The target was a copper chaperone from Nitrosomonas, or possibly a single domain of it. The site lay across two helices and their adjoining loops, and combined nonpolar side chains with acidic ones.

Target sequence: MIQTTLIKIGGMTCMGCVKSIQTILDGTSGINQVEISLDQALATIQHDPAIVDVDQLKAIIEDTGFEIINE

The binder was an antibody Fv with heavy (HC) and light (LC) chains, numbered sequentially along each chain.

Starting design: VH: EVQLVESGGGLVQPGGSLRLSCAASGYTFGNPFINWVRQAPGKGLEWVGRIYLKSGRTQYSGKFKGRFTISADTSKNTAYLQMNSLRAEDTAVYYCARLPRPFVDEDPVWGQGTLVTVSS VL: DIQMTQSPSSLSASVGDRVTITCRSSQSVQYSNGINLLEWYQQKPGKAPKLLIYKVSNLESGVPSRFSGSGSGTDFTLTISSLQPEDFATYYCFQEGYTSATFGQGTKVEIK

Predicted starting complex, target first:
């Protein structure tokens, strides 16, 4: 089933950061759609958790050098 | 410049526990991460796991899941490897290392290693 | 976990020889965006490993150009075009997935 996951990302300060994360996530199998808000420091991700789960999504984002902010 | 220093190795009996430390300094980038890698005497390198220091998120080799736990103290820039239910085959030099990230160009950094001996 | 098998486990060679080491994975090592996260390390006795090659074929800064990497999918190769005395060491391939990683068992390169 498709799931929507919200992830807060620390260290994003410009649209270049947004594009980098967007490009990497768009290239990841199991992701349907990604919206990244610079103003909210938030990625909204529609994905199939059977293909790519939340832990893997967070690992991909952290591999770009940005932080995951836990709420 | 980034430096990594391991500590906490020593002699322990089978079934025992030991906690290793990896102190990181000189990090200037966002979310630093630390890998644990071990090498038994005369054997090859074996990846144990890694931790992202600021978030505390971890990943493990399936071989060690359940016996080894990686954690961090973000106020000290230090990662830990807690080893439980130790066996003779866990005898090794344990390294902490910053390895290349998939999307970030960072120079690799290795600590000097700390020896853990598991023996009766 | 992905298994990484290196071949050969050891070899004997002379200075000036061309050396080829292969690494085979049990599954594709592709990461996001078609990137192959495959590295080669050199290790000498009593020392920490040294990165030679990252992302299959990119030479790490300060590594001599006689080292090269190639491959895709499940098959990867490290080549030393003309072996030098300082190249006698053990070589490891290393792959990364989303949440796990694996070293090959190593290849020892010996004199003669």

Initially, HC CDR-H1 and CDR-H2 reached target D55, E62, D63 and E67, while CDR-H3 lay against target I24, D63 and T64. The LC loops met target I24, G27, T28, Q56, I60 and D63. All structures and changes in binding were computational predictions, not measurements. Each variant was built on and compared with the template, the best design up to that point.

## Variant 1

HC F33R and F103M, with LC Q30Y and E96N, were favored by the calculation and became the template. In CDR-H1, HC F33 had made no lasting contact, whereas R33 formed a salt bridge with target D63. HC M103 kept the phenylalanine's packing on target I24 and T64 but left D63, and LC Y31 traded its hydrogen bond to D63 for packing on I24. LC Y30 only grazed target G27, and LC position 96 stayed out of contact. The salt bridge plausibly helped, but the mutations were not separated here.

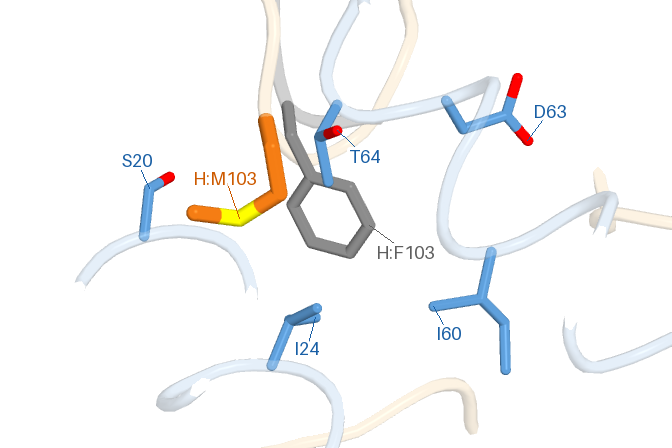
HC F103M near target I24, D63 and T64, with the old side chain gray, the new one orange and target residues blue. These views use one predicted model apiece and draw its polar contacts as dashes; the description keeps to bonds found in a majority of the models.

## Variant 2

LC N33M left predicted binding about the same, so the template was kept. In CDR-L1, the asparagine had hydrogen-bonded to the backbone of target T23. Methionine instead packed against T23 and I24 and made a backbone hydrogen bond with G27, apparently an even trade.

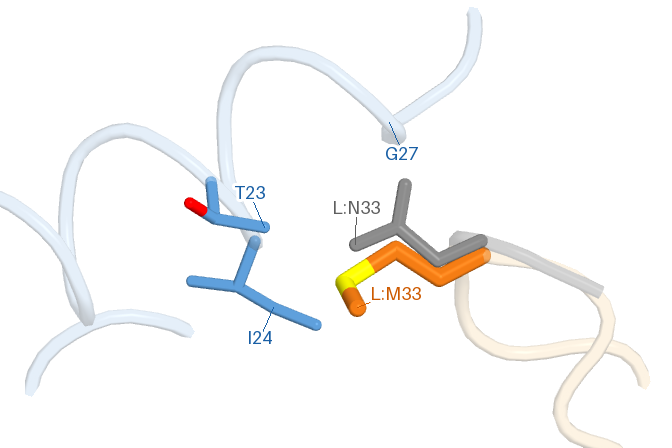
LC N33M beside target T23, I24 and G27.

## Variant 3

With HC K54R, S55Y and V104L plus LC Y30R, predicted binding was much weaker, and the variant was dropped. In the template, HC K54 paired with target E67, HC S55 hydrogen-bonded to E62, HC V104 rested on T64 and LC Y30 brushed G27. Tyrosine may have been too bulky for the serine's place, but the variant could not be positioned reliably and the cause stayed open.

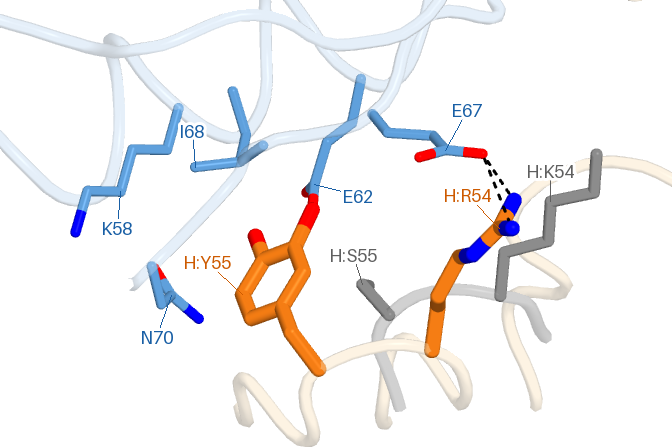
HC S55Y and K54R near target K58, E62 and E67.

## Variant 4

The calculation strongly disfavored HC Y52G, R57Y and R101K combined with LC Y98R, and the template stayed. The set removed HC Y52's hydrogen bond to target D63 and HC R57's salt bridges to D55 and E62. It also altered HC R101, which lay on D63, and LC Y98, which lay on Q56, A59 and I60. No dependable complex emerged, so lost pairing with the acids was only a possible explanation.

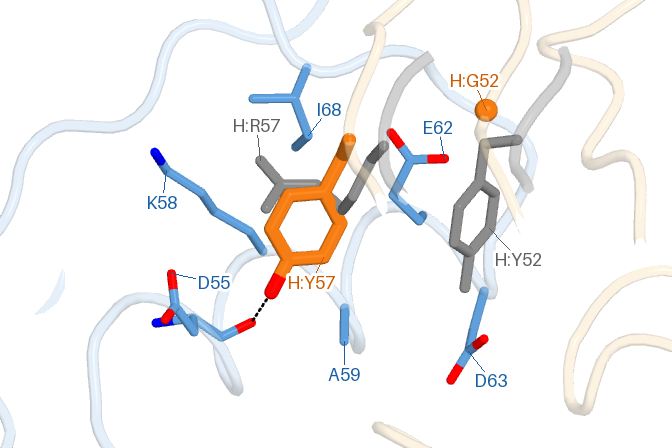
HC R57Y and Y52G near target D55, E62 and D63.

## Variant 5

For HC Y52F, the predicted effect was negative, and it was not kept. This CDR-H2 tyrosine had packed against target E62 and D63 and hydrogen-bonded to D63. Phenylalanine retained only the E62 contact. Since the two differ by just a hydroxyl, the position appeared to need a polar partner for D63.

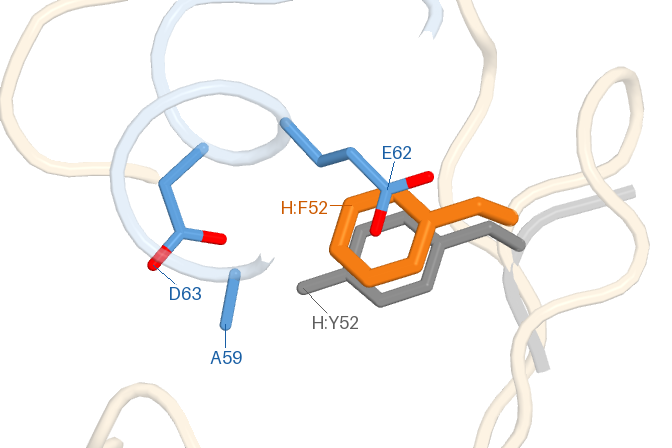
HC Y52F beside target A59, E62 and D63.

## Variant 6

HC G30F and R101I, together with LC Y30L and S32P, weakened predicted binding and were set aside. HC G30 and LC Y30 had been marginal contacts, but HC R101 had hydrogen-bonded to the backbone of target E62, and LC S32 to that of I24 and G27. Isoleucine and proline side chains cannot donate such bonds, although the uncertain model prevented tracing the loss to either.

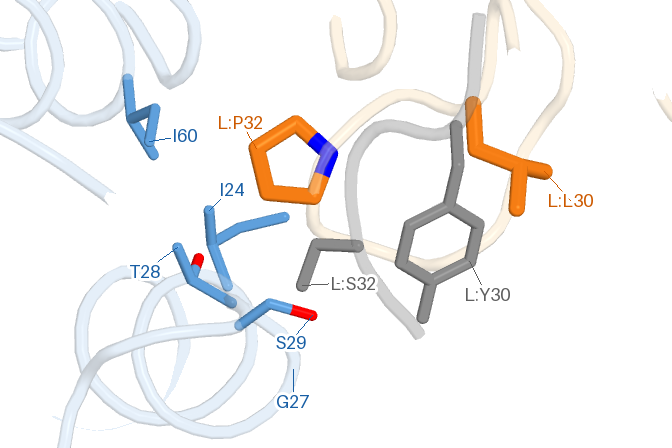
LC S32P and Y30L near target I24, G27 and T28.

## Variant 7

HC R101Y, in CDR-H3, was disfavored by the calculation and not carried forward. Tyrosine still lay against target D63 but lacked the arginine's hydrogen bond to the E62 backbone. HC N31 also lost its bond to E62, while LC Y31 regained one to D63. A long, positive side chain probably suited this acidic patch better than a neutral ring.

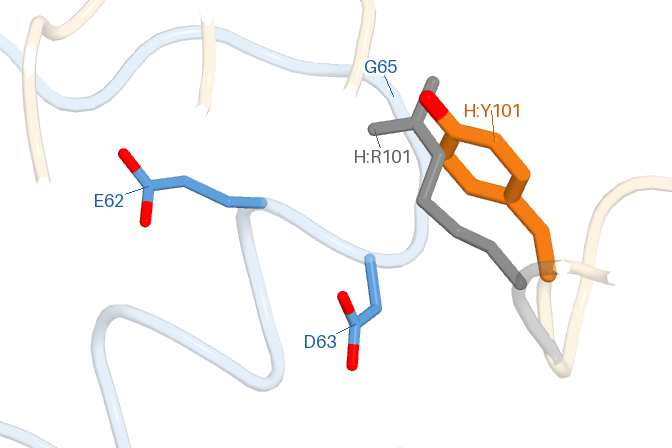
HC R101Y beside target E62, D63 and G65.

## Variant 8

Combining HC S55N and P102V with LC Y31F and N33I had a large negative predicted effect, leaving the template in place. The original residues had supplied hydrogen bonds (HC S55 to target E62, LC N33 to T23) and packing (HC P102 on D63, LC Y31 on I24 and I60). Losing the proline may have loosened CDR-H3, but there was no trustworthy structure to check this against.

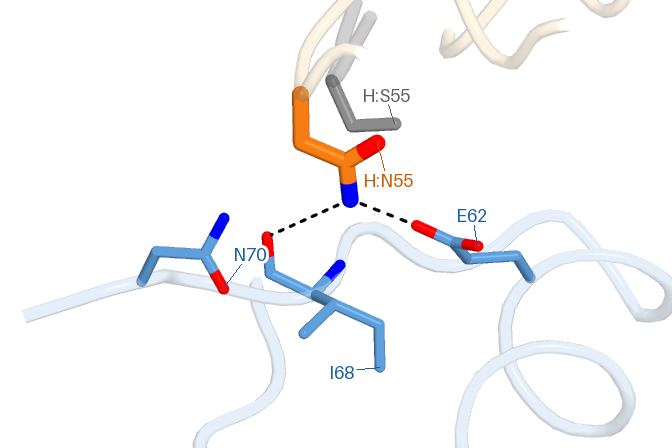
HC S55N near target E62, I68 and N70.

## Variant 9

Predicted binding was weaker with HC S55R, which was discarded. Serine had hydrogen-bonded to target E62, whereas arginine reached to E67 for a salt bridge. The short bond to E62 was probably worth more than another charge aimed at E67, which already had HC K54 as a partner in the template.

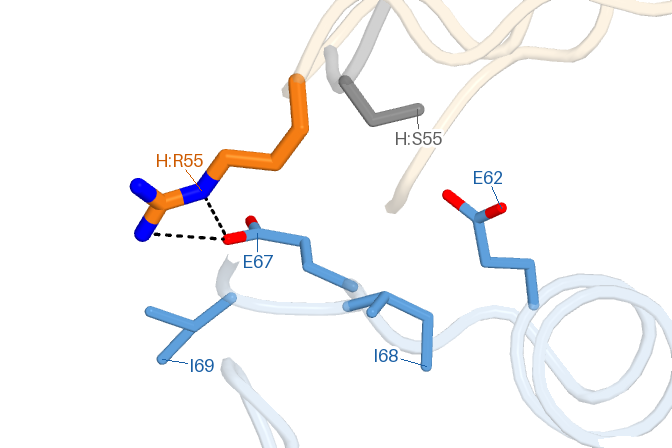
HC S55R near target E62 and E67.

## Variant 10

Predicted binding was stronger with HC Y52R, which became the template. Arginine replaced the tyrosine's hydrogen bond to target D63 with a salt bridge and packed against A59. The binder shifted: HC R33 settled against D63 and HC R57 reached A59 and E71, while HC N31 lost its bonds to E62, G65 and F66. Charge pairing with D63, together with the new fit, seemed to outweigh those losses.

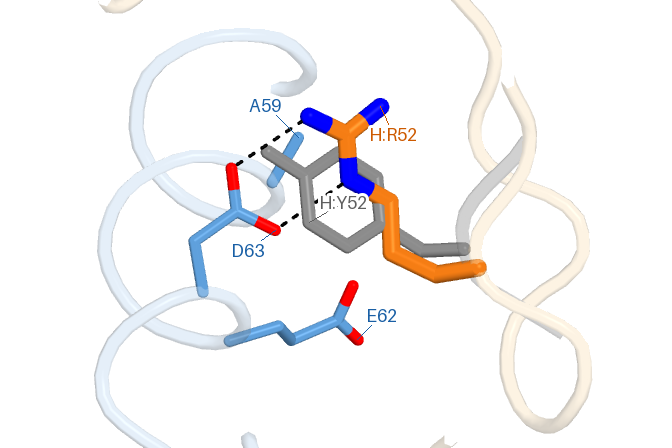
HC Y52R beside target A59, E62 and D63, with the old binder superposed on the new pose.

## Variant 11

HC R33H, K54R, R57K and R101M were heavily disfavored by the calculation, and none was kept. HC K54 had only skimmed target E67, but HC R33 had paired with D63, HC R57 with D55, E62 and E71, and HC R101 had lain against D63. Histidine is mostly neutral, methionine is uncharged, and lysine bridges several acids less readily than arginine. These losses may have added up, though the binder's placement was too uncertain to tell.

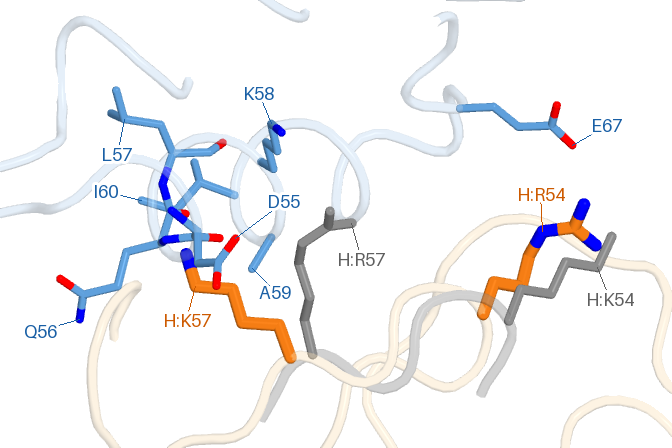
HC R57K and K54R near target D55, K58 and E67, with the variant superposed on the earlier pose.

## Variant 12

For HC V104L with LC Y98R, the predicted effect was positive, and the pair entered the template. HC L104 packed on target G65 where valine had met T64. In CDR-L3, LC R98 kept the tyrosine's packing on I24, G27 and I60 and added hydrogen bonds to T28 and the I24 backbone. Arginine's long stem and polar tip seemed suited to this mixed surface. HC R101 also gained a salt bridge to D63, while LC S32 and N33 lost hydrogen bonds. The credit could not be divided, and both mutations had appeared earlier in disfavored sets (variants 3 and 4).

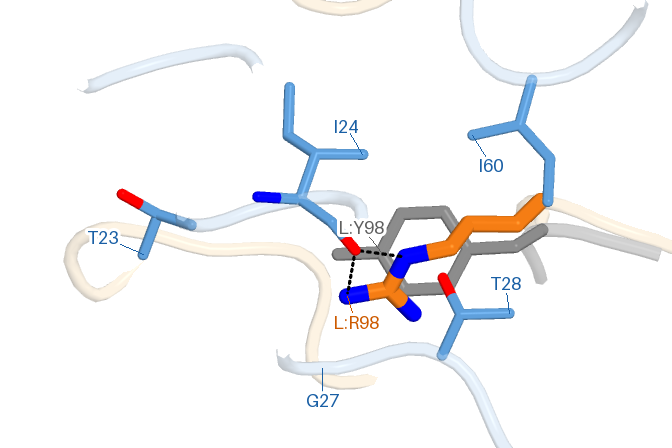
LC Y98R beside target I24, G27, T28 and I60.

## Variant 13

HC R52E made predicted binding far weaker and was rejected. It put a negative charge where arginine had paired with target D63, close to E62. Repulsion was the likely cause, although no convincing bound arrangement was found.

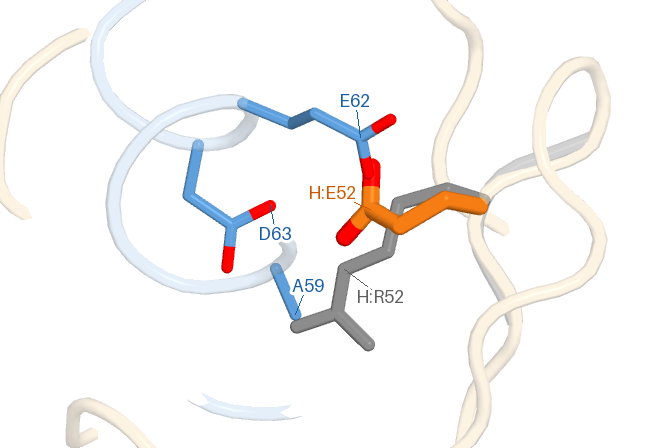
HC R52E near target A59, E62 and D63, with the variant superposed on the earlier pose.

## Variant 14

The calculation disfavored LC I35G with LC R98Y, so the template stood. LC position 35 made no stable contact either way. The restored tyrosine touched only target I24, without the arginine's hydrogen bonds, and HC M103 and LC Y31 both came off I24. This was consistent with a benefit from LC R98, but the glycine could also have made CDR-L1 more flexible.

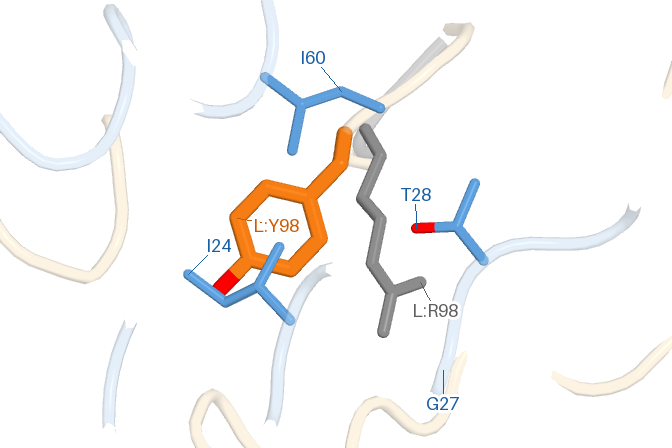
LC R98Y beside target I24, G27, T28 and I60.

## Variant 15

LC V29N was essentially neutral in the calculation and was not adopted. Neither residue at this CDR-L1 position held a contact with the target. Elsewhere, added packing on target T23 and I24 and the loss of LC R98's contact with G27 made little net difference.

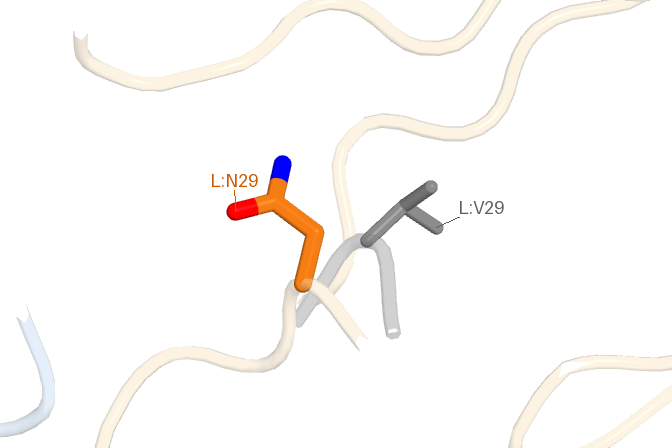
LC V29N, with no target residue close enough to be drawn.

## Variant 16

The predicted effect of HC R52L was strongly negative, and arginine was retained. Leucine lay against target E62, giving up the salt bridge to D63 and the packing on A59. HC R57 also lost its pairing with E71. As with phenylalanine earlier, a nonpolar side chain here seemed a poor match for D63.

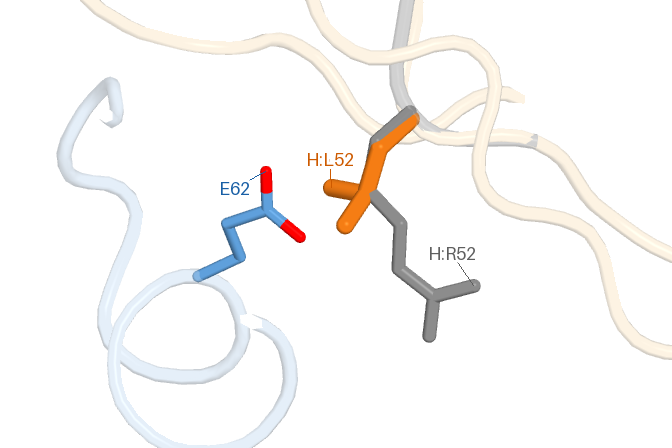
HC R52L beside target E62, with the old binder superposed on the new pose.

## Variant 17

With LC T99I, predicted binding hardly changed, so threonine stayed. Both side chains only brushed target Q56 and I60 from CDR-L3, probably too lightly for their polarity to matter.

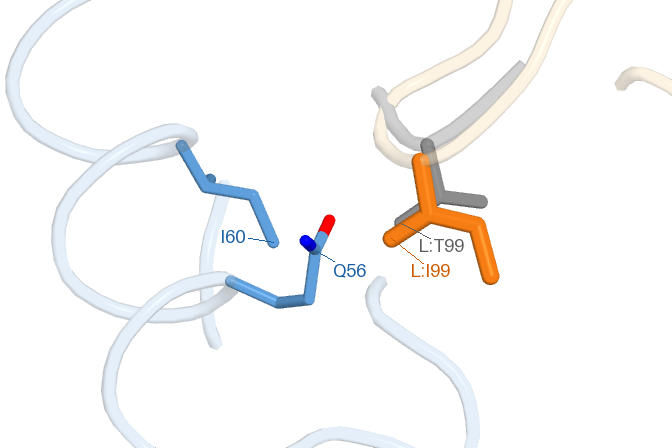
LC T99I near target Q56 and I60.

## Variant 18

HC M103F, restoring the starting residue, gave weaker predicted binding and was not kept. Methionine had packed against target I24 and T64, whereas phenylalanine merely grazed S20 and T64. The flexible chain apparently fitted between the helices better than a rigid ring did in this template.

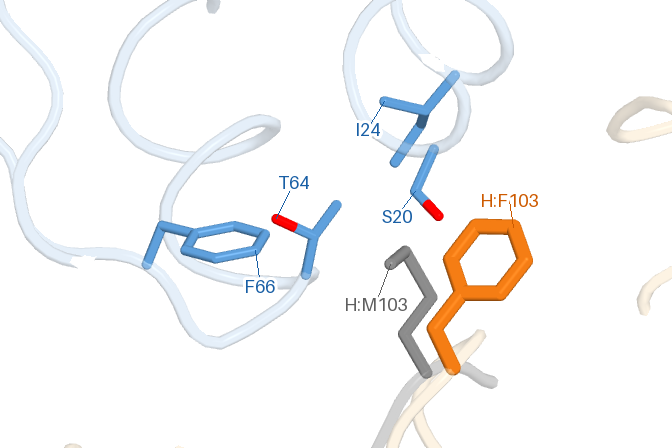
HC M103F near target S20, I24 and T64.

## Final design

The best design was variant 12, carrying HC F33R, Y52R, F103M and V104L with LC Q30Y, E96N and Y98R. Its predicted binding was much stronger than that of the starting design, and its interface was modelled with confidence.

Final sequence: VH: EVQLVESGGGLVQPGGSLRLSCAASGYTFGNPRINWVRQAPGKGLEWVGRIRLKSGRTQYSGKFKGRFTISADTSKNTAYLQMNSLRAEDTAVYYCARLPRPMLDEDPVWGQGTLVTVSS VL: DIQMTQSPSSLSASVGDRVTITCRSSQSVYYSNGINLLEWYQQKPGKAPKLLIYKVSNLESGVPSRFSGSGSGTDFTLTISSLQPEDFATYYCFQNGRTSATFGQGTKVEIK

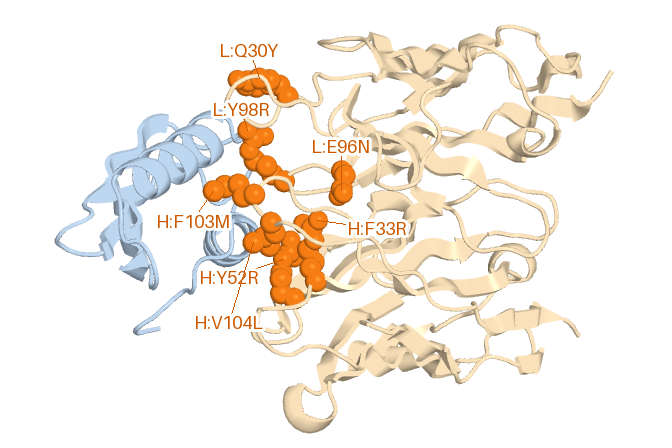
The final complex, with the target pale blue, the binder pale orange and side chains that differ from the start as orange spheres.

## What the target wanted

The predictions favored arginines around the target's acidic helix. HC R33, R52 and R101 converged on target D63, and HC R57 spanned D55, E62 and E71. The evidence was clearest at HC 52, where arginine outdid tyrosine, tyrosine outdid phenylalanine, and leucine and glutamate fared very poorly. Positive charge did not help everywhere: at HC 55, a small serine bonded to target E62 was preferred to arginine.

Around target I24, the calculations favored flexible packing, with methionine at HC 103. LC Y31 and R98 also covered I24, the arginine adding hydrogen bonds to its backbone and to T28, and HC L104 rested on G65. Support for LC R98 and HC L104 came only from combined mutations. The substitutions tried singly at LC 29, 33 and 99 made little difference.

The predictions argued against acidic or nonpolar residues at HC 52, rings in place of HC R101 or M103, and replacing several established contacts with the acidic helix at once.